User: The target is redox-active disulfide protein 2 from an unclassified Roseburia, possibly just one domain of it.

Target sequence: MKKELLNVKVVGRGCDKYFELLGIVQKAFHNKKQMVTIEEVNNEKEISRLGIRQMPALLVDGRMVVQGTTFETGMVMNALKEM

Starting nanobody, numbered sequentially: DVQLVESGGGLVQAGGSLRLSCAASGFTFDFNVMYWGRQAPGKGREWVSGIITYTGYIAYASSVKGRFTISRDNAKNTLYLQMNNLKPEDTALYYCVKLVFTDGDDKDYPLLFTYWGQGTQVTVSS

Computed backbone of the complex, before any changes:
Amino acid sequence: MKKELLNVKVVGRGCDKYFELLGIVQKAFHNKKQMVTIEEVNNEKEISRLGIRQMPALLVDGRMVVQGTTFETGMVMNALKEM
Amino acid sequence: DVQLVESGGGLVQAGGSLRLSCAASGFTFDFNVMYWGRQAPGKGREWVSGIITYTGYIAYASSVKGRFTISRDNAKNTLYLQMNNLKPEDTALYYCVKLVFTDGDDKDYPLLFTYWGQGTQVTVSS
Repeated sequence: MKKELLNVKVVGRGCDKYFELLGIVQKAFHNKKQMVTIEEVNNEKEISRLGIRQMPALLVDGRMVVQGTTFETGMVMNALKEM
Repeated sequence: DVQLVESGGGLVQAGGSLRLSCAASGFTFDFNVMYWGRQAPGKGREWVSGIITYTGYIAYASSVKGRFTISRDNAKNTLYLQMNNLKPEDTALYYCVKLVFTDGDDKDYPLLFTYWGQGTQVTVSS
């Protein structure tokens, strides 16, 4: 069951995989009915507060969906679609 | 078919400025991710700065933040990198990359295709 407003956090430091993940997330919700808030978390203090150990990371409503660099577009899209 | 052509590299003294261009041809999609990378001689590739063209989101590697500015001219389908206060350690082959997401439907997820330019050399002398 989808929420009316979904909170998505894309966490990381500027690198190609972080930017790739952010692009996938934004593409996933482009022209979709789902209302979302997409936050880019790249501040070191905030990253530490969230307890992220492998970057980049993707959190959806607080759930860890992606951690590290091994994600693929389809995997991420599937995970977001089921929410 | 997408082609990326970089230009604007050259020899410049430390403290100087250069503006790189990456002209993209082929497709113009609503949702593109583009970035600049660089590779110094004998070293691995380093991500420098990126932009998501639909939303205008921009990010920089910490080593260039405050000195480099990425921008895009949508009418010309061209990505720019303004490089100020150049340092010898900025010497590298600079290349642009474009990530293109296809349109998905109920049966097919969007696919990601990655396109690379051949690069333009930047040499910063001390």

Model: All structures and binding effects discussed here are computed, not measured.

User: Does phenylalanine in place of the nanobody's Tyr54 do anything to binding at all?

Model: Not really, it's predicted to be neutral. Either ring in this CDR2 position rests against target His30, so the hydroxyl seems dispensable here. The parent sequence stays.

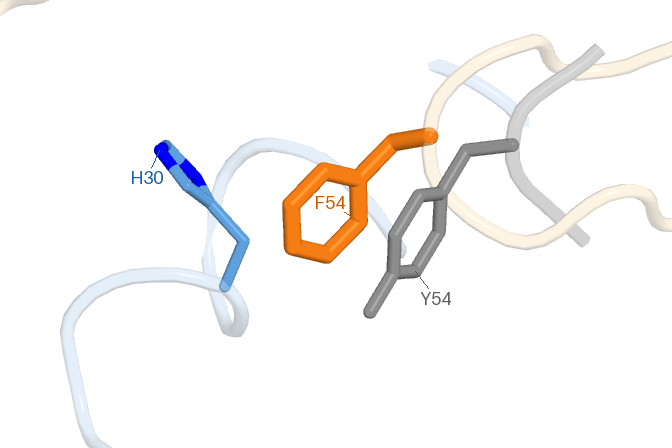
Phenylalanine (orange) in place of Tyr54 (gray), beside target His30 (blue). Only one of the repeated predictions is pictured each time, with dashes for its possible hydrogen bonds; the text counts only contacts that most of the models share.

User: Would that mutation plus proline in place of Tyr109 be considered affinity-maturing?

Model: No, predicted affinity stays flat. In CDR3, Tyr109 lies against target Met77 and Asn78, whereas proline meets target Gly74, and binder Pro110 loses target Lys27. Those contacts appear expendable, and the parent is unchanged.

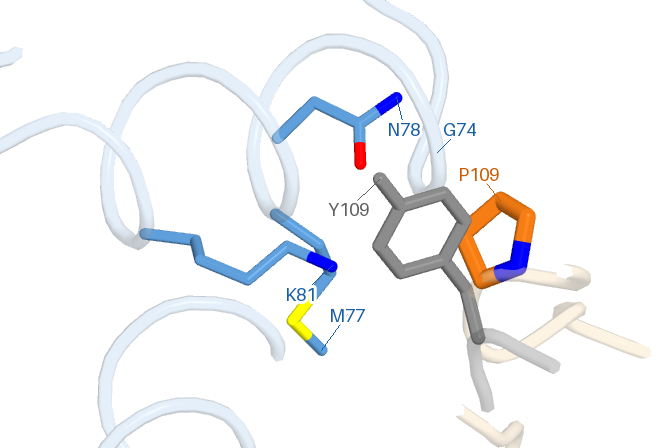
Proline in place of Tyr109, with target Gly74, Met77 and Asn78.

User: Would you expect phenylalanine in place of Tyr35, with methionine in place of Tyr54, to loosen the binder's hold?

Model: Yes, the modelled hold loosens, and no reliable pose emerges. In the parent, Tyr35 of CDR1 meets target Asp16 and Tyr54 meets target His30. Either the missing hydroxyl at 35 or the missing ring at 54 could be responsible.

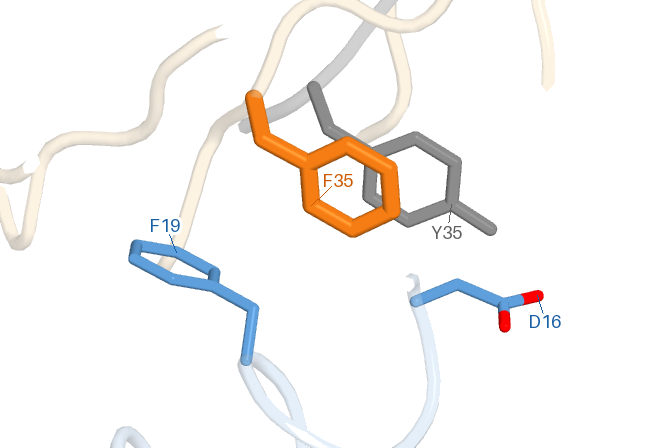
Phenylalanine in place of Tyr35, near target Asp16 and Phe19.

User: Which direction does affinity move with glutamine in place of Asp103?

Model: Nowhere; the prediction stays put. This CDR3 aspartate forms a salt bridge with target Lys27, which neutral glutamine only grazes. The charge pair apparently adds little, but the mutation isn't kept.

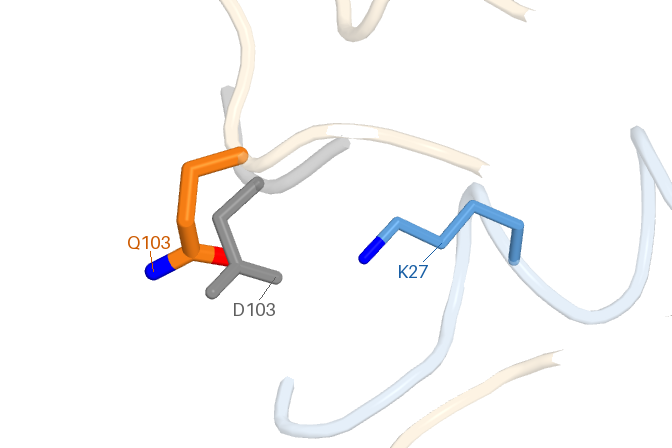
Glutamine in place of Asp103, with target Lys27.

User: Do serine in place of Tyr54 and glutamine in place of Pro110 do anything to binding?

Model: Yes, they greatly weaken predicted binding, leaving the pose uncertain. The ring against target His30 goes, as does the proline against target Lys27 and Met77. The two losses can't be separated.

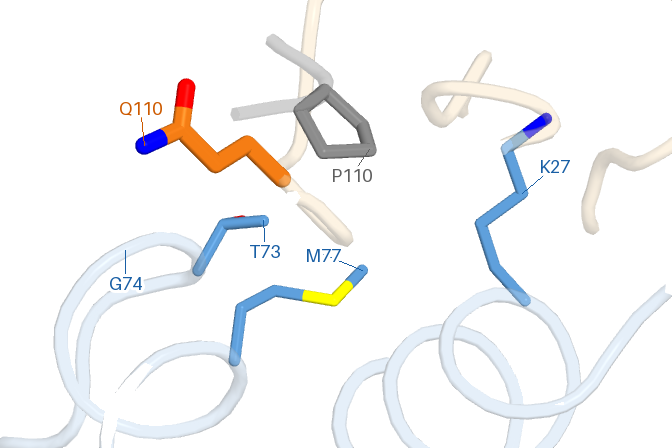
Glutamine in place of Pro110, overlaid on the parent's pose near target Lys27 and Met77.

User: Would lysine in place of Phe101 count as affinity maturation?

Model: No, it severely erodes predicted affinity, with no dependable pose. Phe101 in CDR3 covers target Gly23, Ile24 and Lys27 along a helix. Lysine probably gives up that hydrophobic fit while bringing like charges together.

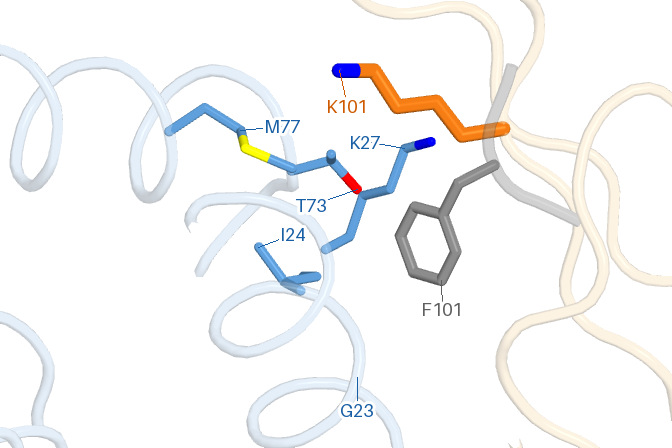
Lysine in place of Phe101, overlaid on the parent's pose near target Gly23, Ile24 and Lys27.

User: Would you expect serine in place of Tyr57 to loosen the hold?

Model: No, the modelled hold is about the same. The CDR2 tyrosine lies against target Phe19, Leu22 and Glu40. Serine instead hydrogen-bonds to target Gln26, which binder Thr55 now also leans on, perhaps compensating. The parent keeps tyrosine.

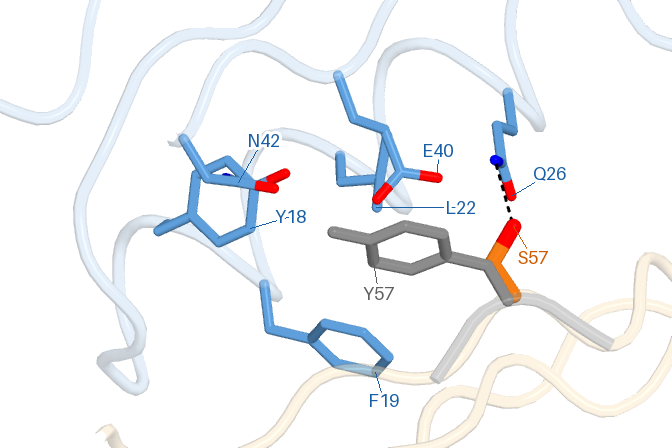
Serine in place of Tyr57, with target Phe19, Leu22, Gln26 and Glu40.

User: Which way does affinity move with arginine in place of Val33?

Model: Steeply downward in the prediction, and no convincing pose remains. Val33 in CDR1 sits against target Phe19, a nonpolar spot that likely can't accommodate a long, charged side chain.

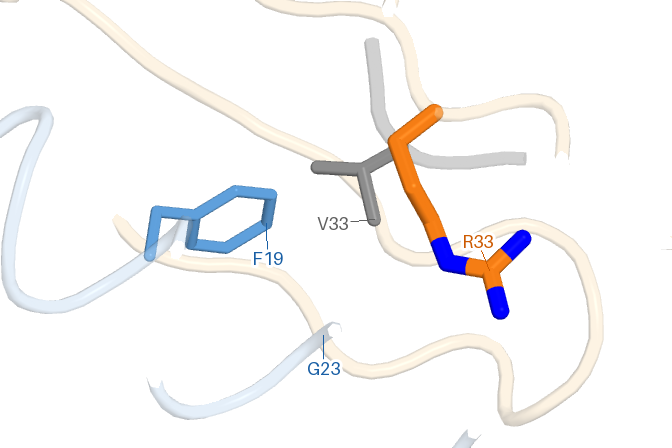
Arginine in place of Val33, overlaid on the parent's pose near target Phe19 and Gly23.

User: Does valine in place of Tyr35 affect binding at all?

Model: Yes, predicted binding is much weaker, without a settled pose. Short, nonpolar valine presumably can't reproduce tyrosine's reach and fit against target Asp16.

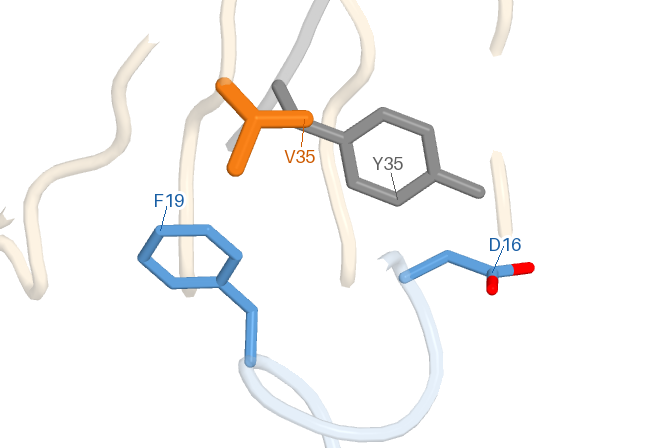
Valine in place of Tyr35, near target Asp16 and Phe19.

User: Would tyrosine in place of Phe31, with isoleucine in place of Val33, be considered affinity-maturing?

Model: Yes, the pair matures predicted affinity, and this mutant becomes the parent sequence. In CDR1, residue 31 keeps target Lys27 and His30 but loses Gln26. Isoleucine, one carbon larger than valine, keeps target Phe19 and adds Gly23.

Binder Ile52 also reaches target Gly23, while binder Tyr54 hydrogen-bonds to that glycine's backbone and meets target Gln26. Binder Phe101 and Pro110 lose target Gly23 and Lys27, respectively. A snugger fit along the helix may explain the gain, though neither mutation can be credited alone.

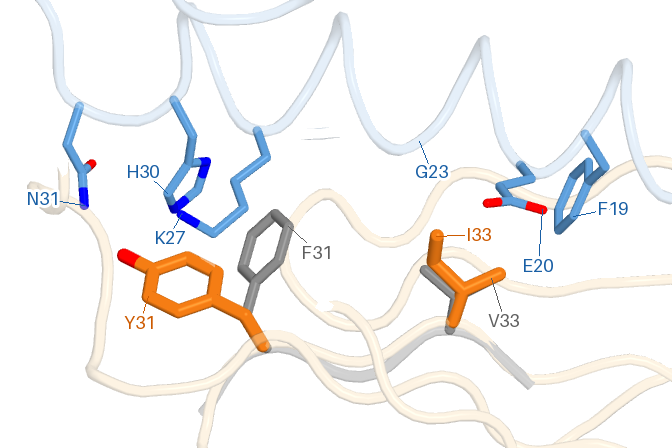
Tyrosine and isoleucine in place of Phe31 and Val33, with the old binder overlaid on the new pose near target Phe19, Gly23, Lys27 and His30.

User: On this parent, would you expect phenylalanine in place of Tyr54 to loosen the hold?

Model: No, the modelled hold tightens, and the mutation is carried forward. The ring keeps target Gln26, Lys27 and His30 but gives up the hydrogen bond to Gly23. Binder Tyr109 gains target Met77, and binder Asp108 loses a salt bridge to target Lys81. Perhaps burying the hydroxyl costs more than its bond repays. The same mutation is neutral in the starting nanobody, so context matters.

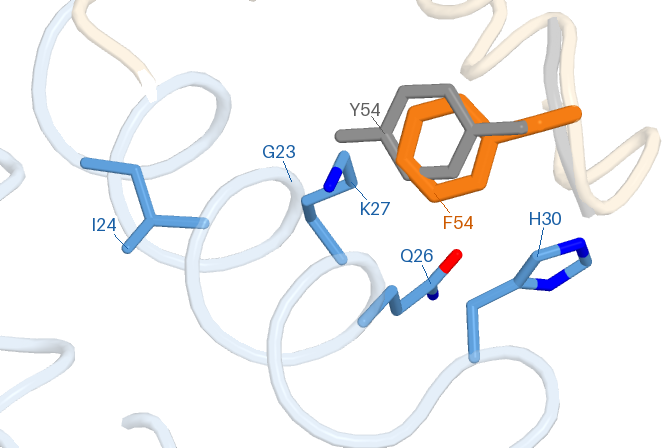
Phenylalanine in place of Tyr54, with target Gly23, Gln26, Lys27 and His30.

User: Which direction does affinity move with alanine in place of Gly50?

Model: Far downward, by prediction, with no trustworthy pose. This CDR2 glycine only brushes target Phe19, but it may leave room for that ring, which even a methyl group would crowd.

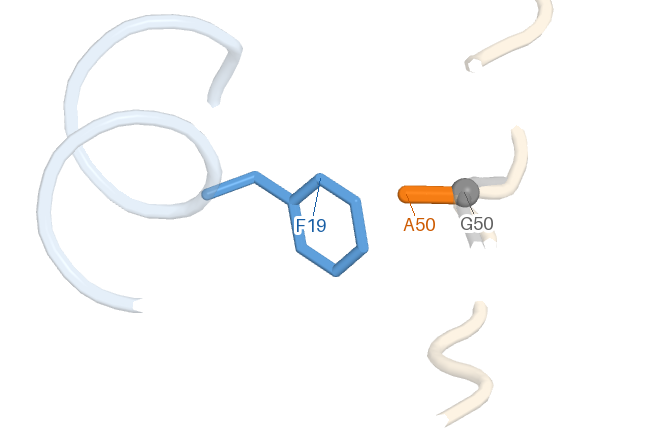
Alanine in place of Gly50, overlaid on the parent's pose near target Phe19.

User: Does tryptophan in place of Tyr109 do anything to binding?

Model: Not really, it's computed as neutral and isn't kept. Tyrosine touches target Met77, Asn78 and Lys81, while the larger ring touches Gly74 and Asn78. As with proline, the position seems tolerant.

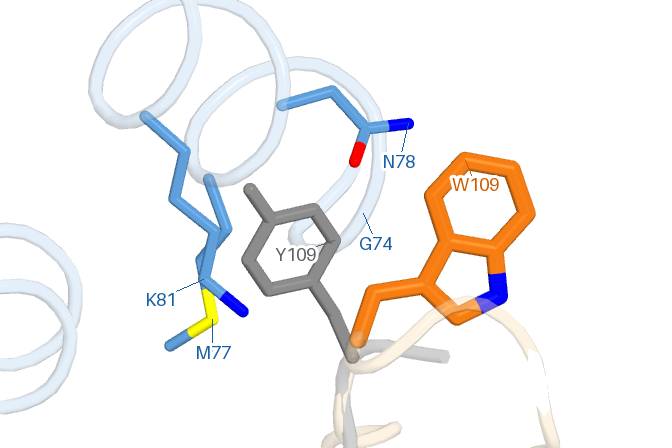
Tryptophan in place of Tyr109, with target Gly74, Met77, Asn78 and Lys81.

User: Would serine in place of Asn32, with threonine in place of Pro110, be an affinity-maturing change?

Model: Yes, predicted affinity improves, and both join the parent sequence. Residue 32 in CDR1 has no lasting target contact either way, and threonine touches target Met77 as proline does. Binder Ile33 gains target Glu20, while binder Tyr109 leaves target Met77 and Asn78. These shifts don't clearly explain the gain or show which mutation supplies it.

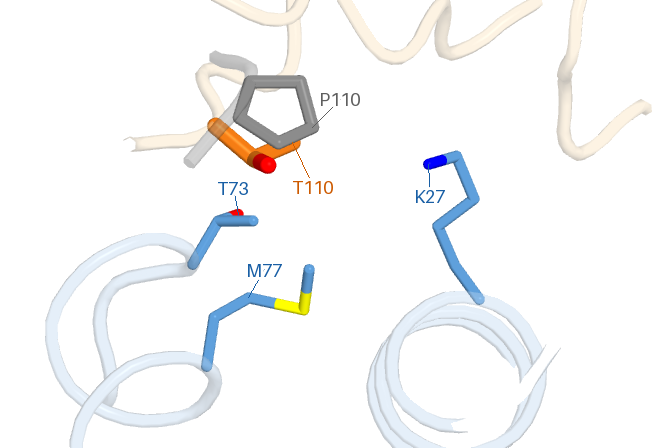
Threonine in place of Pro110, with target Lys27, Thr73 and Met77.

User: Would you expect valine in place of Thr102, with glutamate in place of Leu111, to loosen the hold?

Model: No, the predicted hold is essentially unchanged, probably because neither CDR3 position consistently touches the target, before or after. The parent stays.

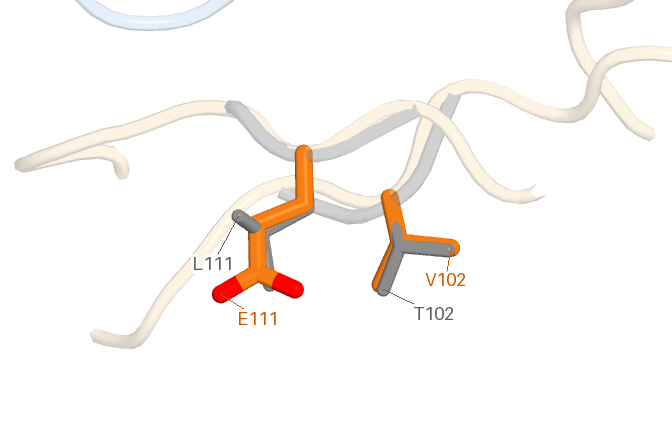
Valine and glutamate in place of Thr102 and Leu111, with no target residue close enough to draw.

User: Where does affinity move with glutamates in place of Thr55 and Asp108?

Model: Sharply downward in the prediction. In CDR2, Glu55 still touches target Gln26 but trades threonine's hydrogen bond there for one to His30. Binder Ile52 loses target Gln26, and binder Ile33 loses target Glu20. Residue 108 only skims target Asn78 either way, so position 55 is the likelier cause, though it isn't isolated.

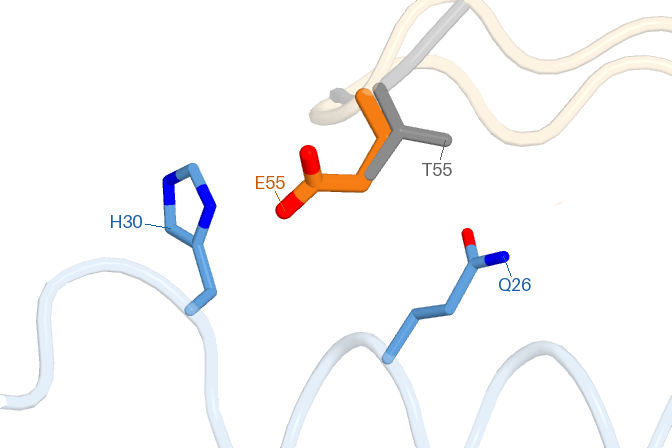
Glutamate in place of Thr55, with target Gln26 and His30.

User: Does histidine in place of Phe54 affect binding at all?

Model: Yes, it weakens predicted binding drastically, and the pose becomes unreliable. Phenylalanine spans target Gln26, Lys27 and His30, where a smaller, more polar ring seems a poor substitute.

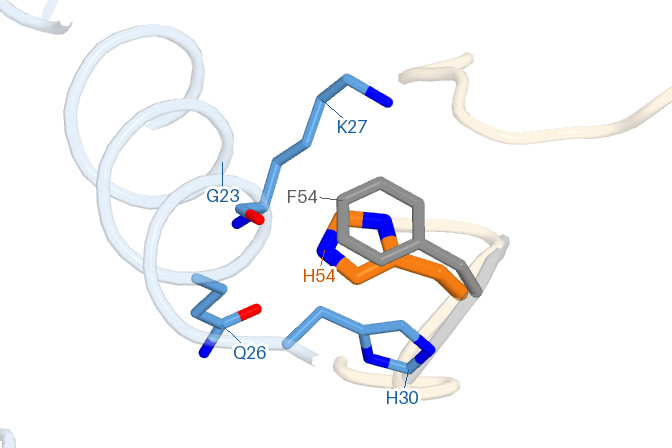
Histidine in place of Phe54, near target Gln26, Lys27 and His30.

User: Would lysine in place of Tyr35, with serine in place of Gly50, be considered affinity-maturing?

Model: No, predicted affinity erodes badly, with no credible pose. Lysine might in principle pair with target Asp16, but it removes the ring there, and serine may crowd target Phe19. Both positions are sensitive on their own, so either could be responsible.

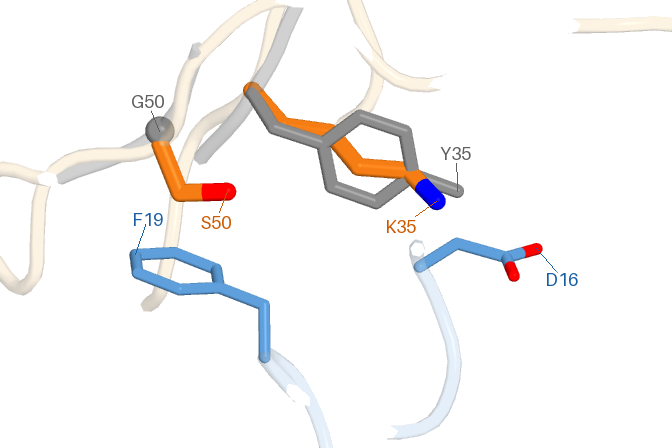
Lysine and serine in place of Tyr35 and Gly50, overlaid on the parent's pose near target Asp16 and Phe19.

User: Would you expect arginine in place of Tyr35, with valine in place of Leu112, to loosen the hold?

Model: Yes, the modelled hold is far looser. Arginine keeps the contact with target Asp16 and adds a salt bridge, and binder Thr110 gains a hydrogen bond to target Lys81. But in CDR3, Leu112 touches target Glu20, Ile24 and Thr73, whereas the shorter valine reaches only Thr73. The new bonds apparently can't offset losing the ring, the leucine's packing, or both.

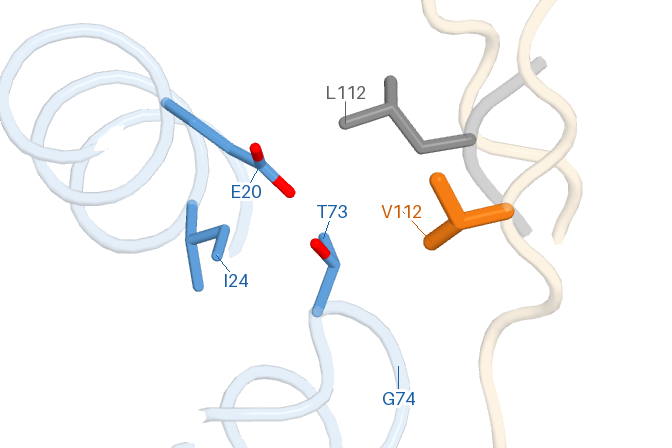
Valine in place of Leu112, with target Glu20, Ile24 and Thr73.

User: Which design comes out best, and what does this target want?

Model: The best carries Tyr31, Ser32, Ile33, Phe54 and Thr110. It is predicted to bind far better than the starting nanobody, with a confidently modelled interface.

Final sequence: DVQLVESGGGLVQAGGSLRLSCAASGFTFDYSIMYWGRQAPGKGREWVSGIITFTGYIAYASSVKGRFTISRDNAKNTLYLQMNNLKPEDTALYYCVKLVFTDGDDKDYTLLFTYWGQGTQVTVSS

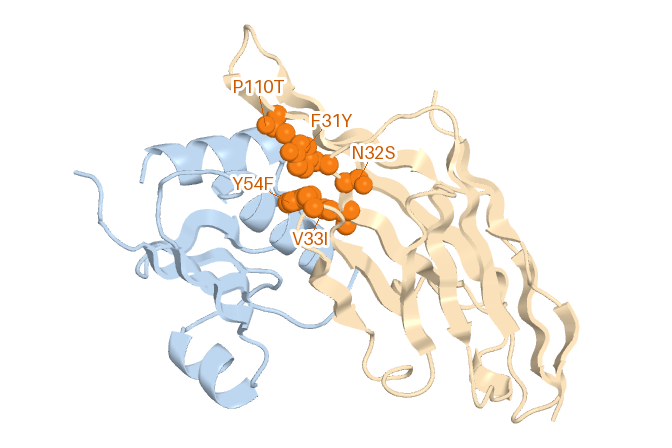
The final complex, with the target pale blue, the binder pale orange and the mutated side chains as orange spheres.

The predictions favor close, largely hydrophobic packing along the target helix from Asp16 to Lys27. Around target Phe19, that means binder Ile33, Ile52 and framework Trp47, with glycine at 50 apparently leaving room. They favor Tyr35 against target Asp16, Phe101 and Leu112 over target Ile24, and Tyr31 and Phe54 against target Lys27 and His30, with Thr55 hydrogen-bonding to target Gln26. Binder positions 57, 102, 103, 109 and 111 look more forgiving.

They argue against positive charge at binder positions 33 and 101, a side chain at 50, histidine at 54, and replacing Tyr35, where every mutant fares worse, although only valine is tested alone. An extra salt bridge or hydrogen bond is no guarantee of better predicted binding.